Side-chain substitutions in a minibinder for CbpM

Target, the chaperone-modulator protein CbpM from Flavobacteriaceae, or possibly one domain of it: MEQEYILITDFCMSHNIETHFVMELYEYGLVDVVVKEDTHYLPIQQLPKAEKILRLHSDLDINLEGIAVITRLLKRMEKMQNEITQLKNKLDLYK

Starting binder, 80 residues: GESRASARLLAAAESFRREAEKTGKSPEEVFEEQFYAVYRELTGDSSSSFDFESPEFRELLAEELQDLIDAAERIRRARS

Computed backbone of the complex, before any changes:
């Protein structure tokens, strides 16, 4: 499948934000950024995630540091839930 | 080990503490409110679910909050 990108400057203009905000998201590991010919792009698949984080930051007034820590915690919880489910399935096989 | 995860915890602890001072809330109240706000935003598209009633989840949340408190105390001690 063809992978599509948006210029980070276009994304920032659409949302009336500064470019450094998106670069901070990338540094915190919250979104992926792709560099092509010295130009930074945001993959289209990352748009919903970037917009959710922007709402958390701009509308709900949550600092990026807090978003990053909480997002990592949620990922750990998801992993734990998956492991518990796998263990329960193994136990059911022995019943 | 790498200390980048510790540095982010310290930055988050400072951020929660500053917000608590600004709003008159405890850092614990700020953390819980922000946790649920992030959770609601990320799951509002029905793509993930967490069992908030499970003992495993409550234990993990308590551990992360305690790590945050410990990090904040280390910062405060280092500055005094």
């Amino acid at each position: 499948m063809e992978q599509e990108y948006i210029l980070i400057t276009d994304f920032c203009m659409s949302h009336n934000i500064e470019t450094h905000f998106v670069m901070e998201l990338y540094e915190y590991g919250l979104v992926d950024v792709v560099v092509k010919e010295d130009t930074h792009y945001l993959p289209i698949q990352q748009l919903p995630k970037a917009e959710k984080i922007l709402r958390l930051h701009s509308d709900l007034d949550i600092n990026l540091e807090g978003i990053a820590v909480i997002t990592r915690l949620l990922k750990r919880m998801e992993k734990m839930q998956n492991e518990i489910t796998q263990l329960k399935n193994k136990l059911d096989l022995y019943k | 080990g790498e200390s980048r995860a510790s540095a982010r915890l310290l930055a988050a602890a400072e951020s929660f503490r500053r917000e608590a001072e600004k709003t008159g809330k405890s850092p614990e109240e700020v953390f819980e409110e922000q946790f649920y706000a992030v959770y609601r935003e990320l799951t509002g598209d029905s793509s993930s679910s967490f069992d908030f009633e499970s003992p495993e989840f409550r234990e993990l949340l308590a551990e992360e909050l305690q790590d945050l408190i410990d990090a904040a105390e280390r910062i405060r001690r280092a500055r005094s």

The site is mostly helical. Target L56, I62, V69, I70, L73, L74 and M77 form a nonpolar surface, bordered by charged residues such as K52, R55, E65, R76 and E78. All structures and outcomes here come from computation, and none has been measured. Each candidate makes substitutions in the parent, the best binder so far, and they carry forward only if it improves on that parent.

1. What does A12K+D51V do to the starting binder? Prediction: It is predicted to bind far worse. Binder A12, in helix 1, rests against target E65 and V69, while binder D51 lies in a loop with no lasting contact. The candidate cannot be placed reliably on the target. Lysine could in principle pair with target E65, but may be too long for a spot that fits alanine. The loop substitution could also contribute.

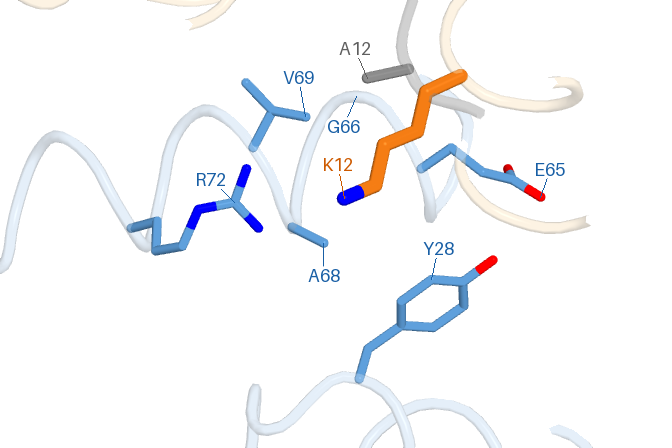
A12K near target E65, G66 and V69, with the old side chain gray, the new one orange and target residues blue. In every panel, a dashed line is a polar contact in that particular model; the text goes by what most predictions agree on, which may be fewer bonds.

2. How does E41D+L42E fare? Prediction: Much worse binding is expected. In binder helix 2, E41 forms a salt bridge with target R55 and lies against K52 and L56, and binder L42 grazes target K52 and L74. No dependable complex emerges. Aspartate shortens the reach of position 41, and glutamate at 42 probably puts a charge too near nonpolar surface.

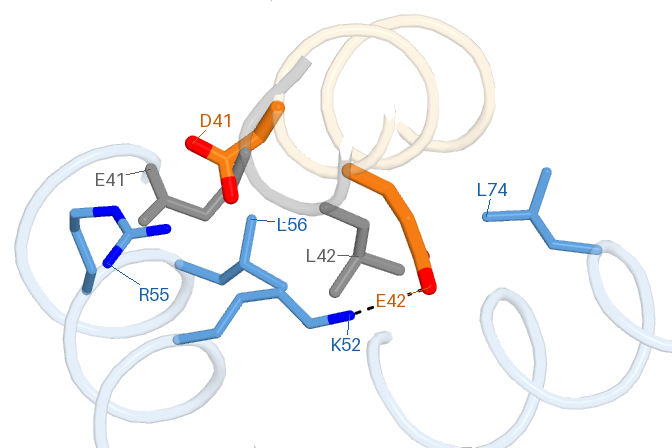
E41D+L42E with target K52, R55, L56 and L74.

3. What follows from F35I+E41Y? Prediction: The candidate is predicted to bind worse, and its placement is uncertain. In the parent, F35 of helix 2 spans target I70, L73, L74 and M77, a patch that the smaller, branched isoleucine may cover poorly. Tyrosine at binder position 41 also lacks the charge for a salt bridge with target R55. Either change could be responsible.

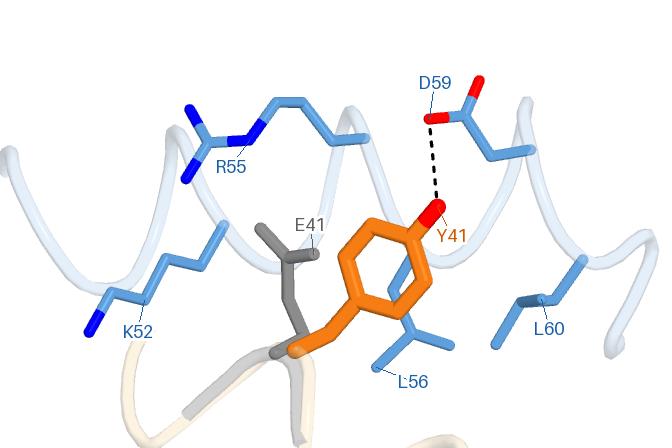
E41Y beside target K52, R55 and L56.

4. What is the effect of S15L alone? Prediction: Modelled binding is worse. Binder S15, in helix 1, sits against N63 in a target loop. With leucine there is no trustworthy bound arrangement to inspect, but a reasonable inference is that this polar spot suits a small serine more than a bulky hydrocarbon.

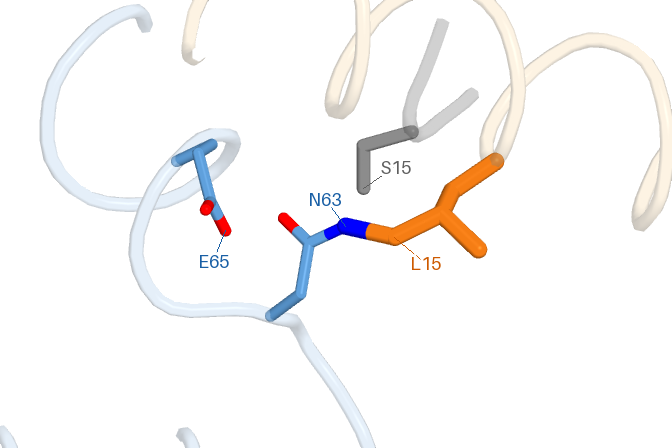
S15L with target N63 and E65.

5. How does T43F compare with the parent? Prediction: It is predicted to bind better and becomes the parent. Binder T43, in helix 2, has no persistent partner, whereas phenylalanine lies against target L74 and K75. The ring likely extends the nonpolar interface over the leucine and the hydrocarbon stem of the lysine. Binder L42 also gains target I53, although binder L60 loses target L73.

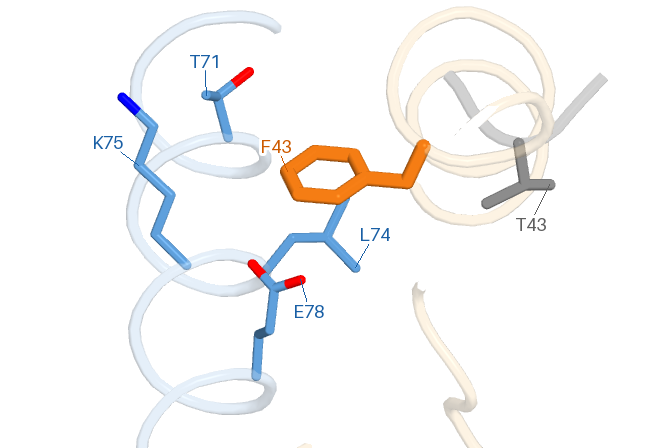
T43F among target T71, L74, K75 and E78.

6. What happens with V38Y+L42V+F57E+E64F? Prediction: Binding is predicted to be far worse, with no reliable placement. In the parent's helix 2, V38 meets target L56, I67 and I70, and L42 meets target K52, I53 and L56. In its helix 3, F57 touches target M77, while E64 touches target L73 and pairs with R76. Crowding at 38, shorter reach at 42, a charge beside methionine and a lost salt bridge are all plausible costs.

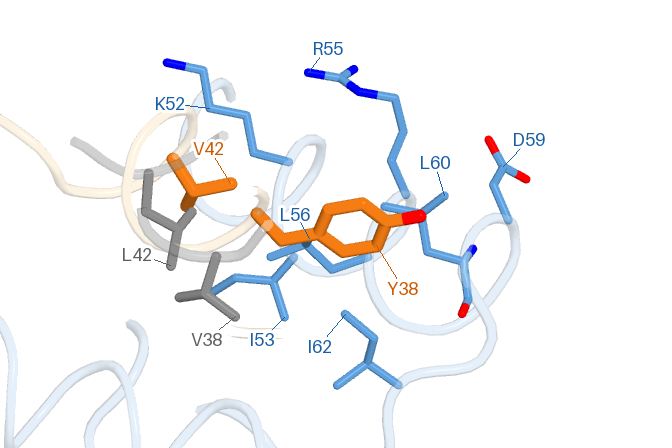
V38Y+L42V overlaid on the parent's pose, near target K52, I53 and L56.

7. What does D45G do? Prediction: Computed binding is essentially unchanged, so the parent stays. Binder loop residue D45 gives up its salt bridge with target K52, and glycine finds no partner. Elsewhere, binder R8 hydrogen-bonds to the backbone of target E27, and binder F50 and F52 reach target Q81 and L74, respectively. Target D61 loses both a like-charged neighbour, binder E19, and a salt bridge with binder K22. The bridge from position 45 seems either dispensable or offset by these shifts.

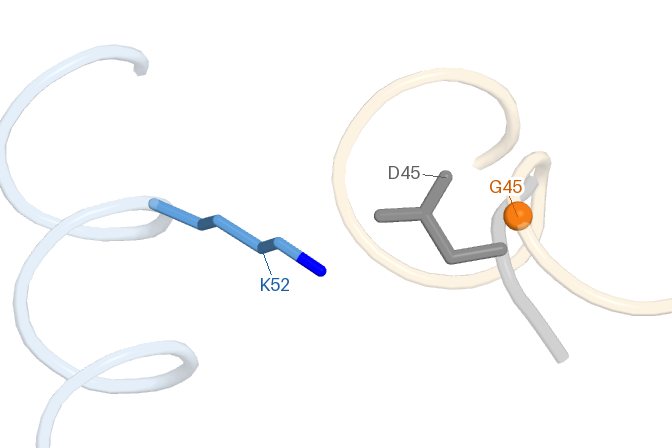
D45G beside target K52.

8. What comes of R18E+F35D+D45L? Prediction: This candidate is expected to bind much worse, and it has no well-defined position on the target. Binder R18, in helix 1, has no regular contact to lose, and removing the salt bridge from binder D45 is tolerated in candidate 7. Suspicion therefore falls on F35D, which trades a ring for a charge against nonpolar target I70, L73, L74 and M77, though it is not tested alone.

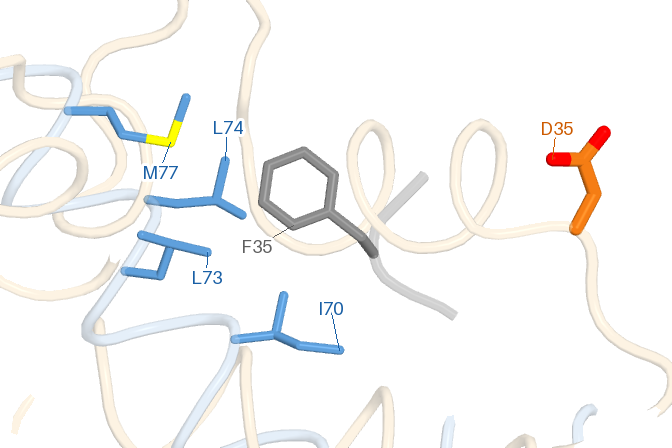
F35D overlaid on the parent's pose, with target I70, L73, L74 and M77.

9. How does the binder respond to S15T+L42H+L61A? Prediction: Far worse binding is predicted, and the complex is uncertain. Threonine adds a branch where binder S15 meets target N63, and histidine brings polarity where binder L42 meets target K52, I53 and L56. Binder L61, in helix 3, only brushes target L73, but trimming it might loosen the binder's own fold. These effects cannot be separated.

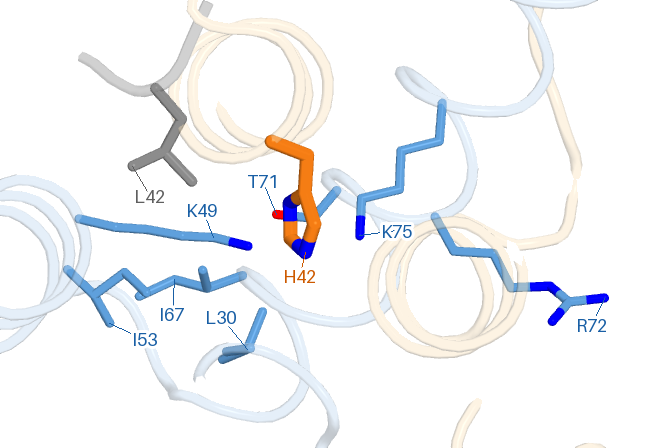
L42H overlaid on the parent's pose, with target residues including K49, I53 and T71.

10. Where does A12F+F43S+A78E stand against the parent? Prediction: It is predicted to bind worse. Binder F12 keeps target E65 and V69 and adds G66, but binder A11 loses target E65. Serine at 43 only skims target L74 and E78, and binder L42 loses target I53. Binder F50 gains target Q81, while position 78, in binder helix 3, stays out of contact. Losing the ring introduced in candidate 5 is a likely cost.

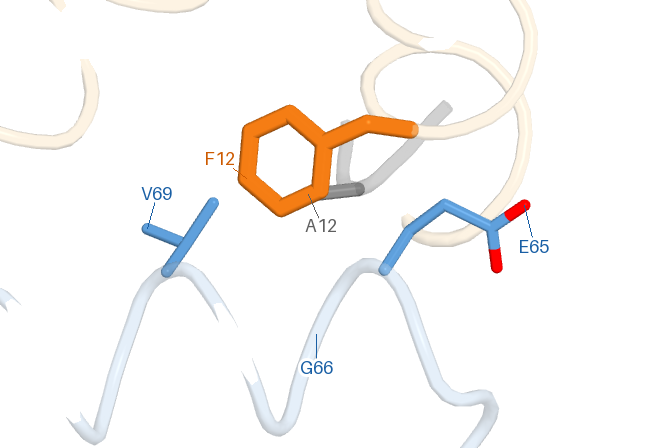
A12F with target E65, G66 and V69.

11. What is the outcome of A5R+E56I+F57L? Prediction: Better binding is predicted, and all three substitutions carry forward. In binder helix 3, E56 has no stable contact, but isoleucine reaches target M80 and I84. Binder L57 preserves the contact with target M77, which binder F52 now also touches. In helix 1, the previously uninvolved position 5 brings arginine close to target R72, a like charge. The added nonpolar contact may outweigh that repulsion.

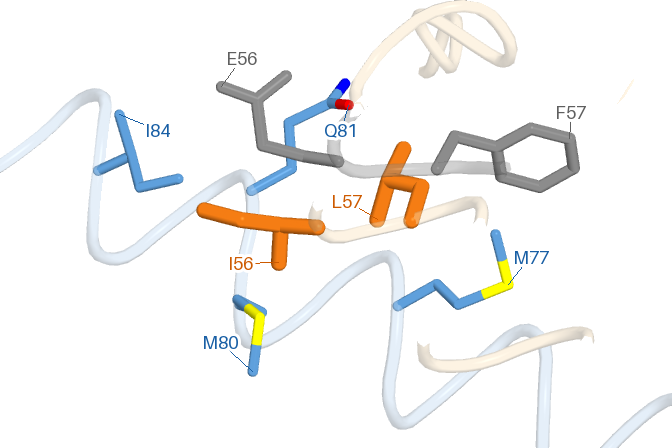
E56I+F57L near target M77, M80, Q81 and I84.

12. What does E41D+F43Y do? Prediction: The pair is predicted to bind worse than the parent. Binder D41 retains target R55 and L56 but loses K52. Binder Y43 keeps target L74 and hydrogen-bonds to E78, but leaves K75. Binder F16 and L42 lose target I70 and L56, respectively, while binder E63 gains a salt bridge with target R76. The new polar contacts apparently do not repay the lost packing.

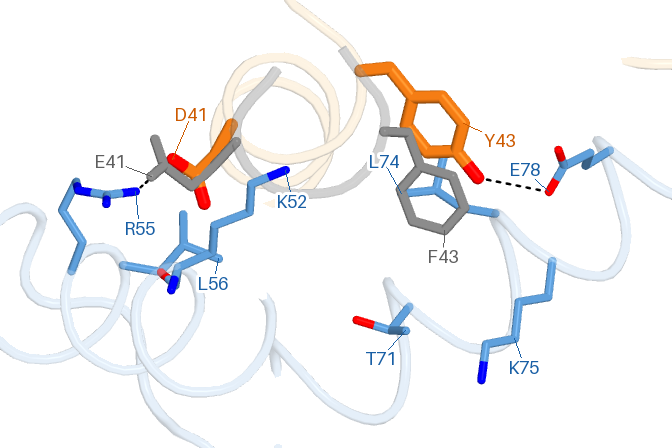
E41D+F43Y with target K52, R55, L56, L74, K75 and E78.

13. How does R8A+A11G+D45G+S48L fare? Prediction: The candidate is expected to bind better and takes over as parent. On the binder's strand, S48 exchanges a hydrogen bond to target E78 for leucine packing across target L74, M77, E78 and Q81. In helix 1, binder A8 settles against target Y28, which arginine only grazes, while binder G11 largely withdraws from target E65. D45G again removes the salt bridge to target K52. Binder F31, V38 and L68 gain nonpolar contacts, while binder E41, F50 and F52 give up some packing. The leucine is a plausible source of the gain, but no candidate isolates it.

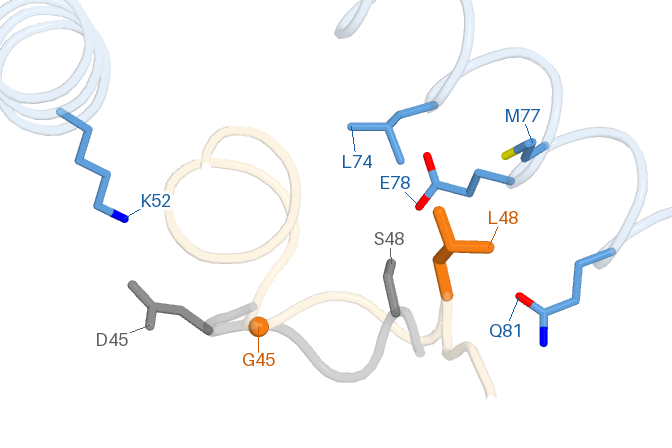
D45G+S48L with target K52, L74, M77, E78 and Q81.

14. What results from L42R+E64D? Prediction: Modelled binding is much worse, with no credible bound arrangement. Arginine replaces a binder leucine that lies against target K52, I53 and L56, so it may face both a like charge and nonpolar surroundings. Aspartate keeps the charge of binder E64, but may be too short to both touch target L73 and pair with R76.

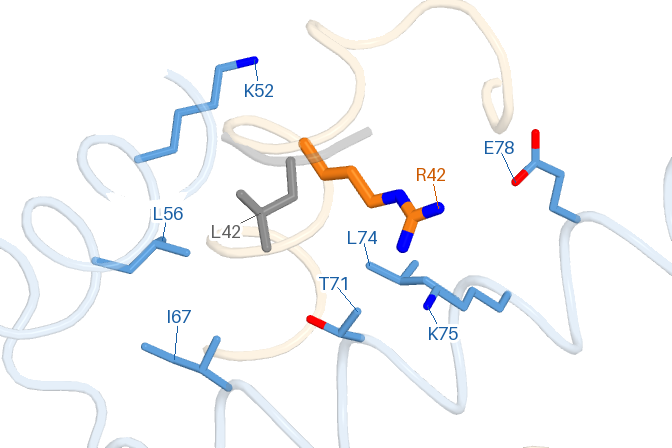
L42R with target residues including K52, L56 and L74.

15. What about A12V+F16L+F43V+E64T? Prediction: This combination is predicted to bind far worse. In helix 1, binder V12 keeps target E65 but trades V69 for G66, and binder L16 loses the contact that phenylalanine makes with target G66. Binder F43 covers target T71, L74 and K75, whereas valine scarcely reaches L74. Binder T64 keeps target L73 without the salt bridge to R76. Binder L57 and L60 gain contacts, but binder R5, S15 and V38 lose some. Shortening several interface side chains together probably leaves too much surface uncovered.

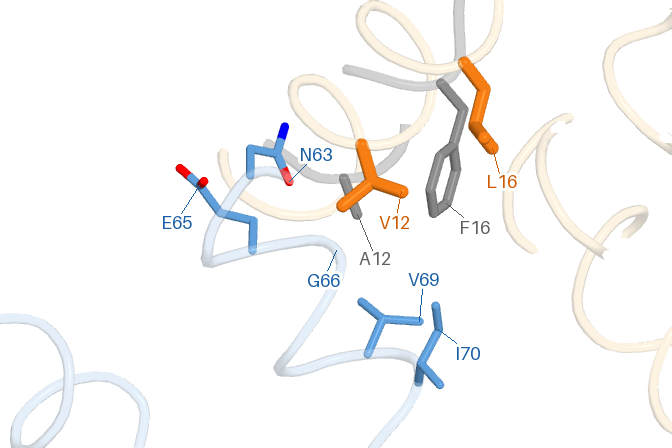
A12V+F16L near target E65, G66, V69 and I70.

16. How does L9W+F35L+V38M compare? Prediction: Much worse binding is expected, and the candidate cannot be positioned with confidence. In the parent, L9 of helix 1 lightly touches target V69, F35 covers target I70, L73, L74 and M77, and V38 fits against target I67, I70 and L74. All the replacements are hydrophobic, which suggests that size and shape matter as well as nonpolar character.

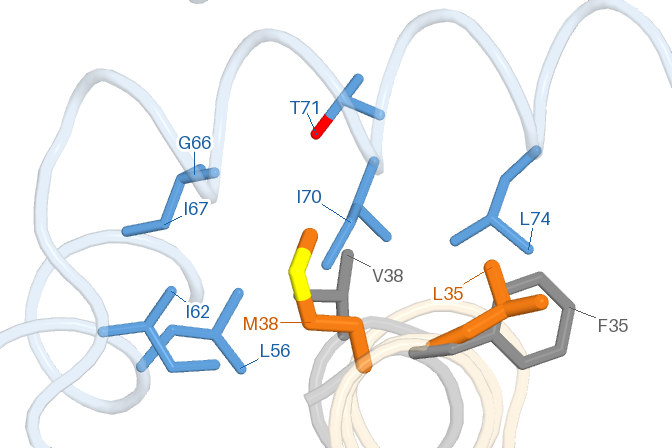
F35L+V38M with target L56, I67, I70 and L74.

17. What is the effect of L9I+E19K? Prediction: It is predicted to bind better, and both substitutions are kept. Binder I9, like leucine, makes only glancing contact with target V69. Further along helix 1, binder E19 has no consistent partner, but lysine forms a salt bridge with target D61 and a hydrogen bond to its backbone. Complementing this acidic loop residue is the likelier explanation, although the two substitutions are tested only together.

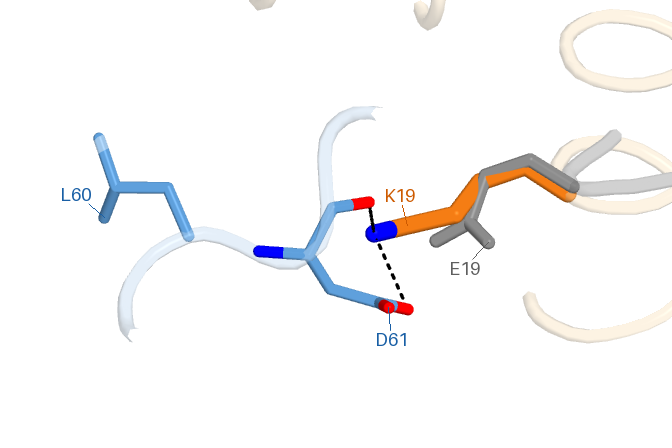
E19K beside target L60 and D61.

The best design overall is candidate 17, which carries A5R+R8A+L9I+A11G+E19K+T43F+D45G+S48L+E56I+F57L and is predicted to bind far better than the starting binder.

Its sequence: GESRRSAAILGAAESFRRKAEKTGKSPEEVFEEQFYAVYRELFGGSSLSFDFESPILRELLAEELQDLIDAAERIRRARS

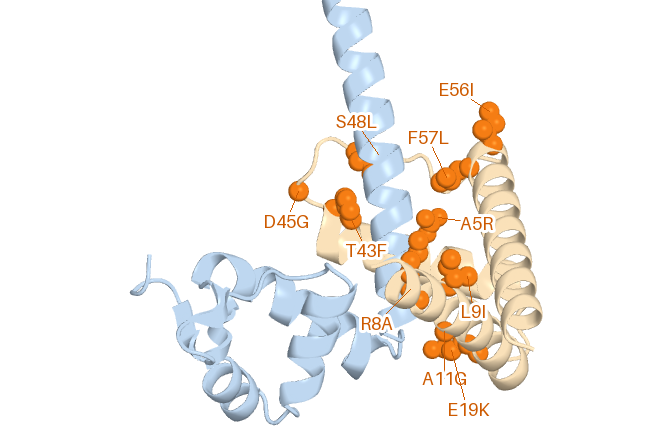
The final complex, with the target pale blue, the binder pale orange and side chains that differ from the start as orange spheres.

For this target, the predictions favor a closely fitted nonpolar face on binder helix 2: phenylalanine at 35 against target L73, L74 and M77, valine at 38 against target I67, I70 and L74, and leucine at 42 against target K52, I53 and L56. Phenylalanine at 43, over target L74 and K75, is the only gain shown by a lone substitution. Leucine at 48 and isoleucine at 56 each belong to a favorable combination, though only the leucine keeps clear contacts in the final complex.

Around that face, the predictions favor complementary charges with long side chains: binder K19 for target D61, binder E41 for target R55 and binder E64 for target R76. A small serine at 15 suits target N63, and the salt bridge from position 45 appears optional. They disfavor leucine at 15 and, on the evidence of combined substitutions, charge at 35 or 42, smaller side chains at 35 or 43, larger ones at 38, and replacement of the glutamates at 41 and 64.